# Editing an antibody Fv against a glutaredoxin domain-containing protein

Target, a glutaredoxin domain-containing protein: MTEITSITDWKKNIMDSNFLLLITKESCEDCREVERYLENHDYRIDEYDIKKINLDNLESKKLIESMEWIKIEVDYVPFWSLIIDSIRVKSIKGNIELVKEIL

Starting Fv, numbered sequentially along its heavy (H:) and light (L:) chains: VH: QVQLVQSGAEVKKPGSSVKVSCKASGGTSNKYIMHWVRQAPGQGLEWMGGIIPKYGKADYNQRFKGRVTITADESTSTAYMELSSLRSEDTAVYYCARRPLGGRNSRVLRYWGQGTLVTVSS VL: DIVMTQTPLSLSVTPGQPASISCRSSQSLVHSSYPTALHWYLQKPGQSPQLLIYFVSNRASGVPDRFSGSGSGTDFTLKISRVEAEDVGVYYCMQQLQFLATFGQGTKLEIK

Predicted structure:
């Protein structure tokens, strides 16, 4: 699964593809269960690849700080956003089954 | 073949609002992006913003922040652009333009409306 | 924002002579997977913009082969091999690398 850790990588990924963004933390057991599921499904749901931001990855600190919406909206992990044409179009909190509601 | 038809010309007073409509015919898909572009008299084309109707998500040129609202009604295949707090410099022809949502070759505005003249004068 | 700069802003051409319009972007328009989203539009007097050239070099339906586009990265060119009276209008380059589209200032083409 691709992890996005820099502003440069973020800008490149949103330009290059439509994808599902997964936001996680290290201490999140539900996030680990999601990642195990995704490993068995080629890190895809429907036509979308999954790309991750780990809120506890120190390499990602500047990226996370640049994303003001994370502080406002992400009060629960796993957190999902659908990225279409460089725009974050919909979001949902929770398990894999709920993700289909934003597709 | 998609055809975009816009609402008619409007004359407005400074400080008021205008809402321009853009109706698509010939297409039934909600997998598109509608953009809005304006052109002041004798001037070039200026992008205002756009909407992805499937998700109800709009984004805007920062120059218009707070004054432009773009919406869509999928049931009528119609997009709307509302510009508030009108000034004389908002006098322009307003165009809608459409492209497919997603796909390798989607990033081009292929279909344009006929334009709507909005005149702002006292 | 990606700034698009056209040169010249105006040109006057004798019928049958060639014309060339340059468009420069403030950053590379190269995409790793997709075609370069650099397009040319013609706005004839009193009309809406119409697509002329898309993805740098592809002619839109109905566009004569005297129109050609070329370029890469930040430098792009529209050429008309033989200008005709029907070619008068304003030519715009436009990028759609991102959701935010930006246009060049326009190049007004007139017949001498």
């Amino acid at each position: 699964m691709t992890e996005i850790t820099s502003i440069t990588d973020w800008k490149k990924n949103i330009m290059d593809s439509n994808f599902l963004l997964l936001i996680t933390k290290e201490s999140c057991e539900d996030c680990r269960e999601v990642e195990r599921y995704l490993e068995n499904h080629d890190y895809r749901i429907d036509e979308y690849d999954i790309k991750k931001i780990n809120l506890d990855n120190l390499e990602s600190k500047k990226l996370i700080e640049s994303m003001e919406w994370i502080k406002i909206e992400v009060d629960y992990v796993p957190f999902w956003s659908l990225i279409i044409d460089s725009i974050r179009v919909k979001s949902i909190k929770g398990n894999i089954e709920l993700v289909k509601e934003i597709l | 073949q998609v055809q975009l038809v816009q609402s008619g010309a409007e004359v407005k007073k400074p400080g008021s609002s205008v809402k321009v409509s853009c109706k698509a015919s010939g297409g039934t898909s909600n997998k598109y992006i509608m953009h809005w572009v304006r052109q002041a008299p004798g001037q070039g084309l200026e992008w205002m913003g756009g909407i992805i109707p499937k998700y109800g998500k709009a984004d805007y040129n920062q120059r218009f922040k707070g004054r432009v609202t773009i919406t869509a009604d999928e049931s009528t295949s119609t997009a709307y652009m509302e510009l508030s707090s009108l000034r004389s410099e908002d006098t322009a022809v307003y165009y809608c333009a459409r492209r497919p949502l997603g796909g390798r070759n989607s990033r081009v505005l292929r279909y344009w409306g006929q334009g709507t003249l909005v005149t702002v004068s006292s | 924002d990606i700034v698009m700069t056209q040169t010249p802003l105006s040109l006057s051409v004798t019928p049958g002579q060639p014309a060339s319009i340059s468009c420069r972007s403030s950053q590379s328009l190269v995409h790793s997977s997709y075609p370069t989203a650099l397009h040319w539009y013609l706005q004839k007097p009193g009309q809406s913009p119409q697509l002329l050239i898309y993805f740098v070099s592809n002619r839109a339906s109905g566009v004569p082969d005297r129109f050609s586009g070329s370029g890469s990265g930040t430098d792009f060119t529209l050429k008309i091999s033989r200008v005709e009276a029907e070619d008068v209008g304003v030519y715009y380059c436009m990028q759609q690398l991102q959701f935010l589209a930006t246009f060049g200032q326009g190049t007004k083409l007139e017949i001498k």

Every structure and binding verdict here comes from prediction, not measurement.

## 1. Mutant L:Phe99Ala

The predicted affinity of L:Phe99Ala comes out about even with that of the parent, the best design so far. L:Phe99 rests against target Asp85 and Ile87, whereas alanine holds no steady contact. The pose shifts, trading several contacts for others, including a salt bridge from H:Lys31 to target Glu47 that may compensate. The edit is not kept.

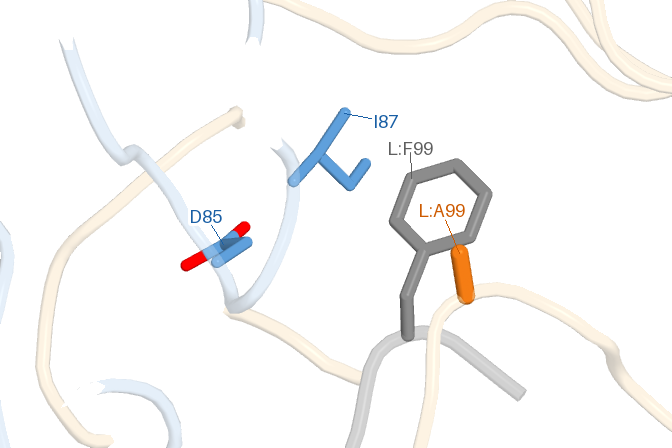
L:Phe99Ala near target Asp85 and Ile87, with the old side chain gray, the new one orange and target residues blue. Only one of the repeated predictions is pictured each time, with dashes for its possible hydrogen bonds; only those that persist from model to model count as bonds in the text.

## 2. Mutant H:Tyr55Glu

H:Tyr55Glu brings a large loss of predicted affinity. The tyrosine lies across target Leu82, Ile84, Val89 and Lys90, and with glutamate the Fv cannot be placed reliably. This mostly nonpolar strand surface probably suits a broad ring better than a carboxylate.

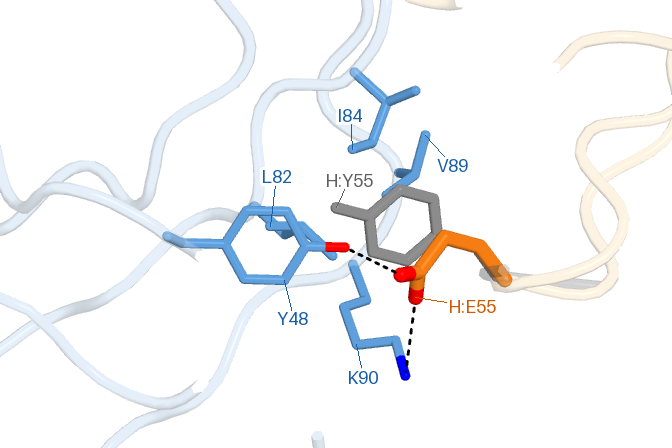
H:Tyr55Glu with target Leu82, Ile84, Val89 and Lys90, the parent overlaid on the new pose.

## 3. Mutant H:Lys57Val/H:Arg99Lys

According to the prediction, H:Lys57Val/H:Arg99Lys binds worse than the parent. In the parent, H:Lys57 leans on target Ile87 and Val89, and H:Arg99 forms a salt bridge with target Asp85. The mutant's pose is uncertain. Both edits shorten a contacting side chain, so either could be responsible.

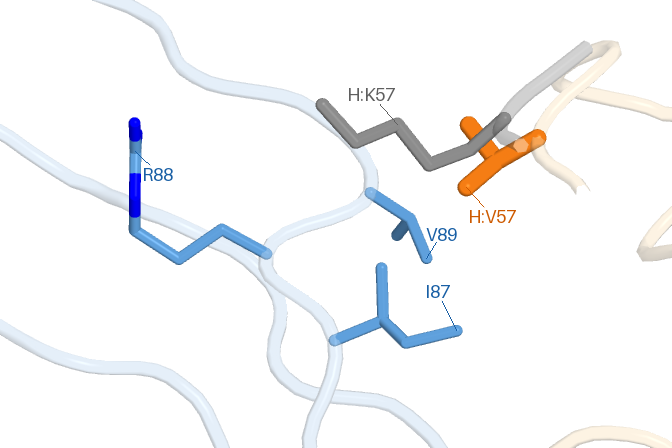
H:Lys57Val beside target Ile87, Arg88 and Val89.

## 4. Mutant H:Tyr55His/L:Tyr34Ala

The computed verdict on H:Tyr55His/L:Tyr34Ala is that it destabilizes binding. No dependable pose emerges. Histidine offers less nonpolar surface to the target patch around Leu82, while alanine removes a ring that only grazes target Asp16. The heavy-chain edit seems the likelier cause, but it is not tested alone.

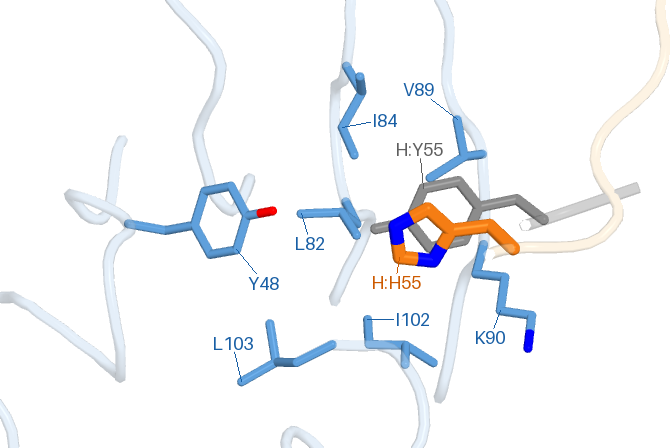
H:Tyr55His among target residues including Leu82, Ile84, Val89 and Lys90.

## 5. Mutant H:Tyr55Ile/L:Phe99Lys

The predicted effect of H:Tyr55Ile/L:Phe99Lys is a large reduction in binding. Two contacting rings disappear, and the model settles on no convincing arrangement. Branched isoleucine may cover the target strands less well than flat tyrosine, and lysine brings charge to a position beside nonpolar target Ile87.

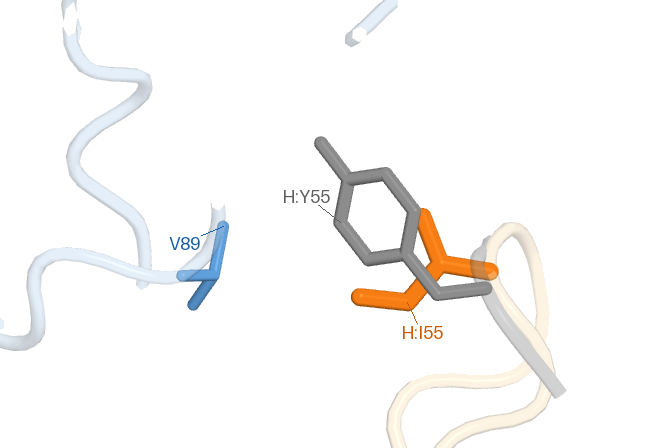
H:Tyr55Ile with target Val89, the parent overlaid on the new pose.

## 6. Mutant L:Leu97Gly

Modeling suggests that with L:Leu97Gly the Fv roughly retains its affinity. Leucine's contact with target Met15 vanishes, along with some heavy-chain contacts. New hydrogen bonds, from H:Lys31 to target Tyr48 and from L:Ser33 to target Asp16, may offset this. The starting design remains the parent.

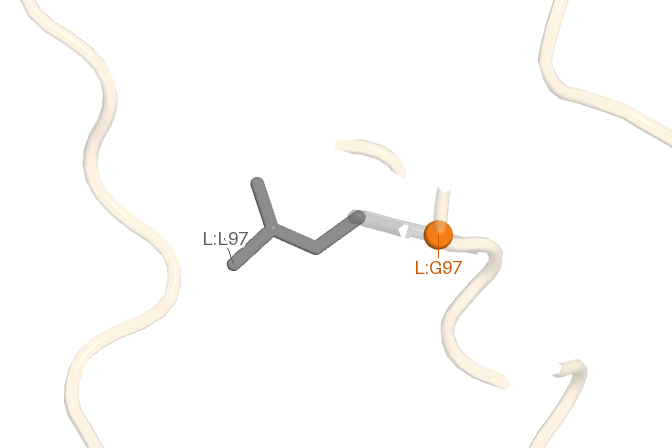
L:Leu97Gly with the parent overlaid on the new pose and no target residue near enough to draw.

## 7. Mutant L:Gln98Gly

Set against the parent, L:Gln98Gly comes out ahead in predicted affinity. Glutamine sits against target Met15, while glycine only brushes Met15 and Ser86. Elsewhere, H:Ile52 gains contact with target Ile87, and H:Leu101 leaves target Ile84. These contacts do not clearly explain the gain, though glycine may let CDR-L3 settle more comfortably. This mutant becomes the parent.

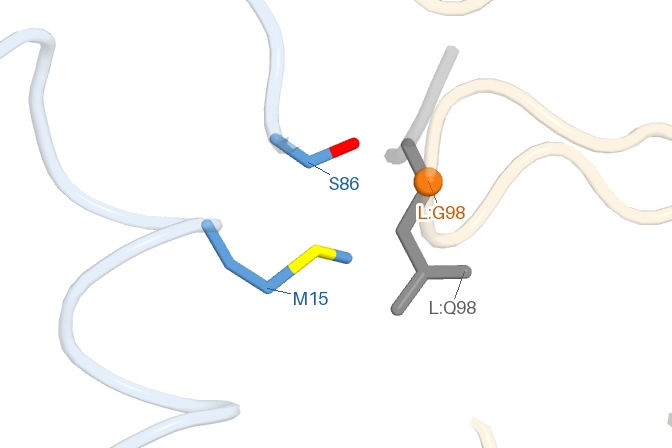
L:Gln98Gly beside target Met15 and Ser86.

## 8. Mutant H:Ile33Asn/L:Gly98His

H:Ile33Asn/L:Gly98His leads to a steep loss of predicted affinity, with no trustworthy pose. Asparagine replaces a nonpolar side chain resting on target Asp85, and histidine restores bulk near target Met15 and Ser86. Lost packing, crowding or both could account for the result.

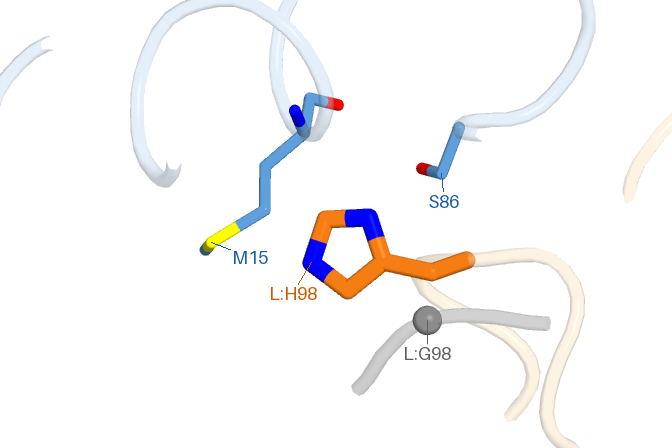
L:Gly98His beside target Met15 and Ser86.

## 9. Mutant L:Tyr34His/L:Phe99Tyr

L:Tyr34His/L:Phe99Tyr is predicted to bind worse than the parent. Position L:34 stays peripheral, grazing target Met15 instead of Asp16. L:Tyr99 keeps the contact with target Ile87 but lacks phenylalanine's packing on Asp85 and backbone hydrogen bond to Ser86. H:Ile33 and H:Tyr55 also lose packing, which new CDR-H3 contacts apparently fail to repay.

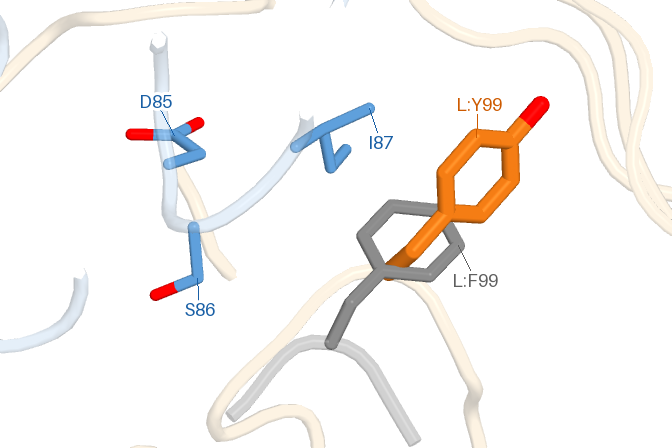
L:Phe99Tyr beside target Asp85, Ser86 and Ile87.

## 10. Mutant H:Arg99Lys/L:Phe99Thr

For H:Arg99Lys/L:Phe99Thr, the modeled verdict is strongly destabilized binding. The edits alter both a salt-bridge partner of target Asp85 and the ring lying against Asp85 and Ile87. The pose is too uncertain to show which contacts survive.

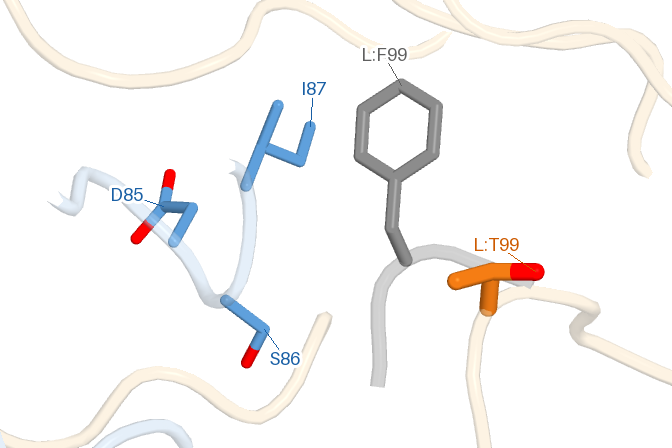
L:Phe99Thr beside target Asp85, Ser86 and Ile87.

## 11. Mutant L:Ser33Lys/L:Tyr34Arg

The effect of L:Ser33Lys/L:Tyr34Arg on predicted binding is an improvement. Both original residues merely skim target Asp16. Lysine now packs against it, while arginine lightly touches target Met15 and Asp16. Positive charge near the aspartate plausibly helps, although no salt bridge appears and neither edit can be credited alone. Both pass into the new parent.

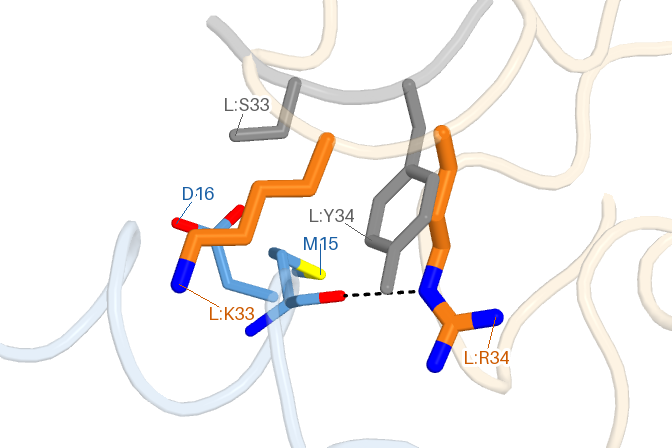
L:Ser33Lys/L:Tyr34Arg beside target Met15 and Asp16.

## 12. Mutant H:Arg99Lys

Modeling suggests that upon H:Arg99Lys the Fv loses much of its affinity. Lysine still forms the salt bridge to target Asp85, but surrounding contacts rearrange. Despite some gains, H:Ile52 leaves target Ile87, H:Tyr55 leaves target Ile84, and H:Arg107 loses its hydrogen bond to target Met15. Charge alone seems insufficient: arginine's reach and flat guanidinium group may keep the interface aligned.

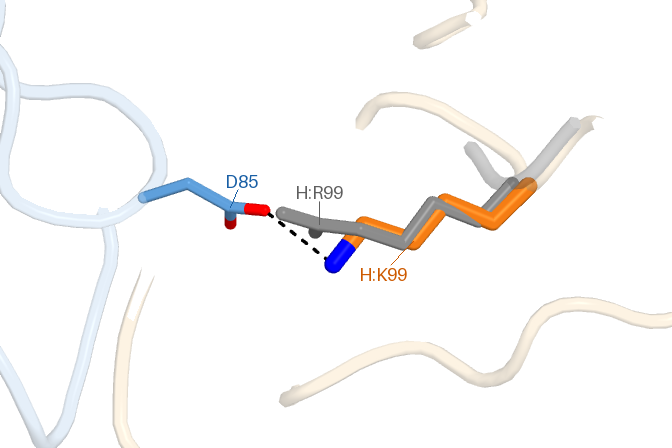
H:Arg99Lys with target Asp85, the parent overlaid on the new pose.

## 13. Mutant L:His31Leu

The computed affinity of L:His31Leu comes out ahead of the parent's. Leucine keeps histidine's packing on target Met15 and Asp16 but gives up its hydrogen bonds to them. L:Ser32 trades its hydrogen bond to Asp16 for a backbone one, and L:Lys33 gains one too. A nonpolar side chain may seat the CDR-L1 backbone better. The edit is carried forward.

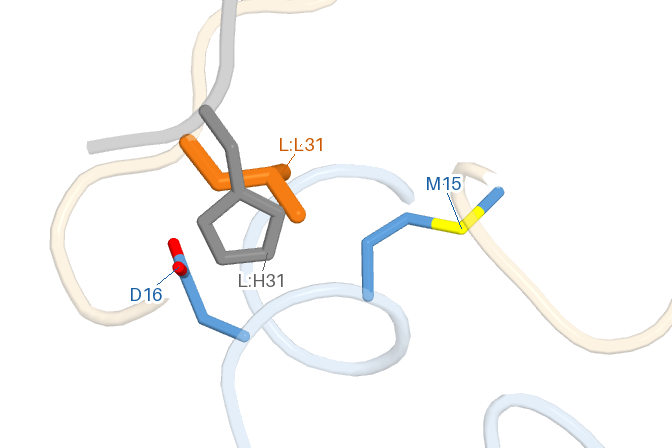
L:His31Leu beside target Met15 and Asp16.

## 14. Mutant H:Ile52Arg/L:Gly98Ala

H:Ile52Arg/L:Gly98Ala gives a large drop in predicted affinity and no reliable placement. A long, charged arginine probably fits poorly where isoleucine meets target Ile87. Alanine adds a methyl group near target Met15, Asp85 and Ser86, which may also contribute.

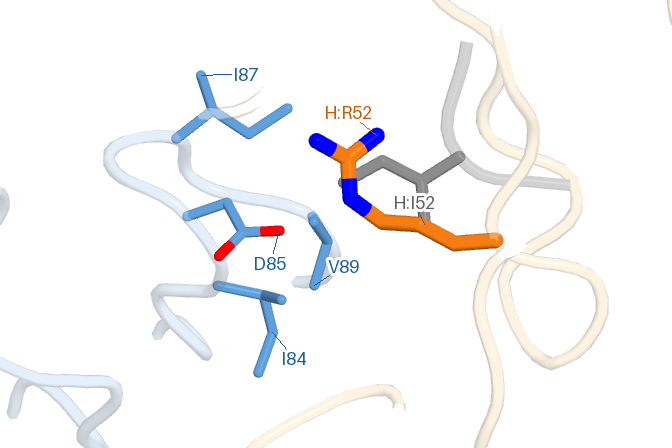
H:Ile52Arg among target Ile84, Asp85, Ile87 and Val89.

## 15. Mutant L:Leu97His

According to the prediction, L:Leu97His binds about as well as the parent. Histidine rests on target Met15 as leucine does, though L:Arg34 loses a hydrogen bond to that residue's backbone. Together with the earlier glycine, this suggests a tolerant position. The parent is unchanged.

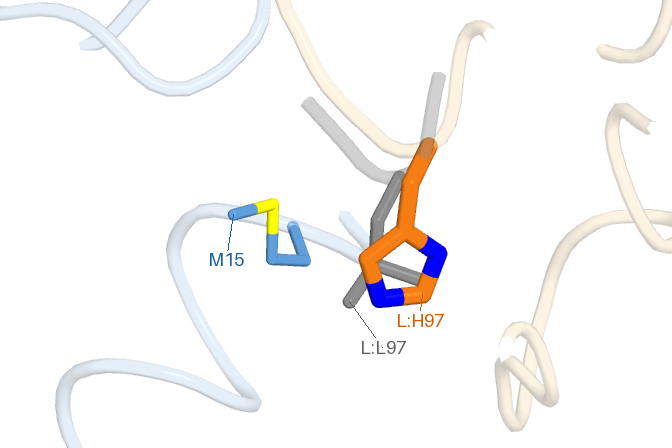
L:Leu97His beside target Met15.

## 16. Mutant H:Ile33Tyr

H:Ile33Tyr is computed to be strongly destabilizing for binding. Tyrosine keeps the packing on target Asp85 and adds a hydrogen bond to it. Yet while other contacts form, H:Ile52, H:Tyr55 and L:Leu31 lose their packing on target Ile87, Ile84 and Asp16, respectively. The larger ring may push the interface out of register.

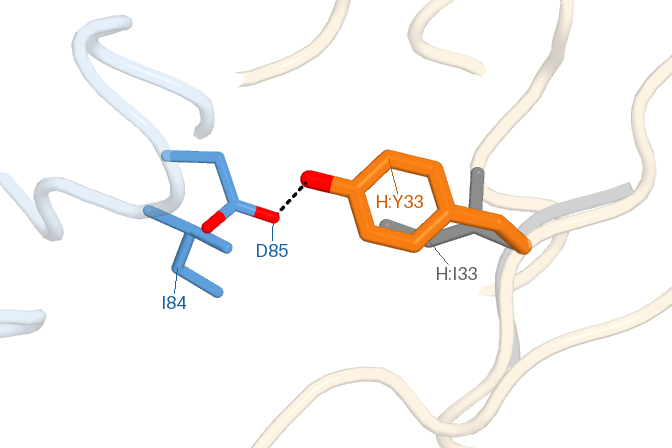
H:Ile33Tyr with target Ile84 and Asp85, the parent overlaid on the new pose.

## The final design and what the target wants

The best design carries L:His31Leu/L:Ser33Lys/L:Tyr34Arg/L:Gln98Gly. Its interface is confidently modeled, and it is predicted to bind far better than the starting Fv.

Final sequence: VH: QVQLVQSGAEVKKPGSSVKVSCKASGGTSNKYIMHWVRQAPGQGLEWMGGIIPKYGKADYNQRFKGRVTITADESTSTAYMELSSLRSEDTAVYYCARRPLGGRNSRVLRYWGQGTLVTVSS VL: DIVMTQTPLSLSVTPGQPASISCRSSQSLVLSKRPTALHWYLQKPGQSPQLLIYFVSNRASGVPDRFSGSGSGTDFTLKISRVEAEDVGVYYCMQQLGFLATFGQGTKLEIK

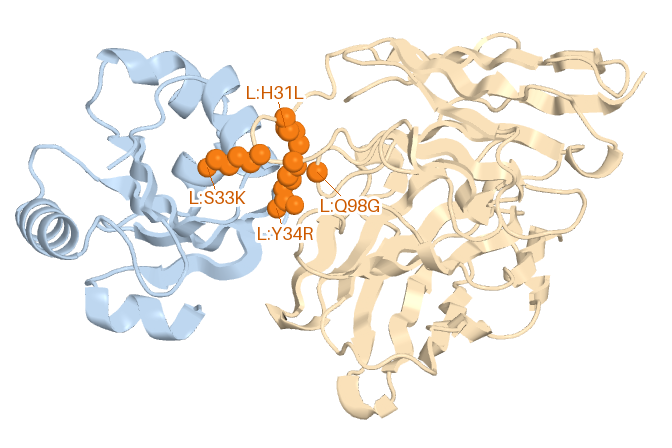
The final complex, target pale blue and Fv pale orange, with side chains that differ from the start as orange spheres.

The predictions favor preserving the heavy-chain core: arginine at H:99 and compact isoleucine at H:33 against target Asp85, and tyrosine at H:55 across target Leu82, Ile84, Val89 and Lys90. H:Arg107 supplies another salt bridge to Asp85, and H:Ile52 a nonpolar partner for target Ile87. Around target Met15 and Asp16, they favor leucine at L:31, a basic pair at L:33 and L:34, and glycine at L:98. Position L:97 is permissive, and L:99 tolerates alanine in the starting design.

They disfavor glutamate at H:55, lysine at H:99 and tyrosine at H:33. Keeping a salt bridge or adding a hydrogen bond appears to count for little when the surrounding packing is disturbed.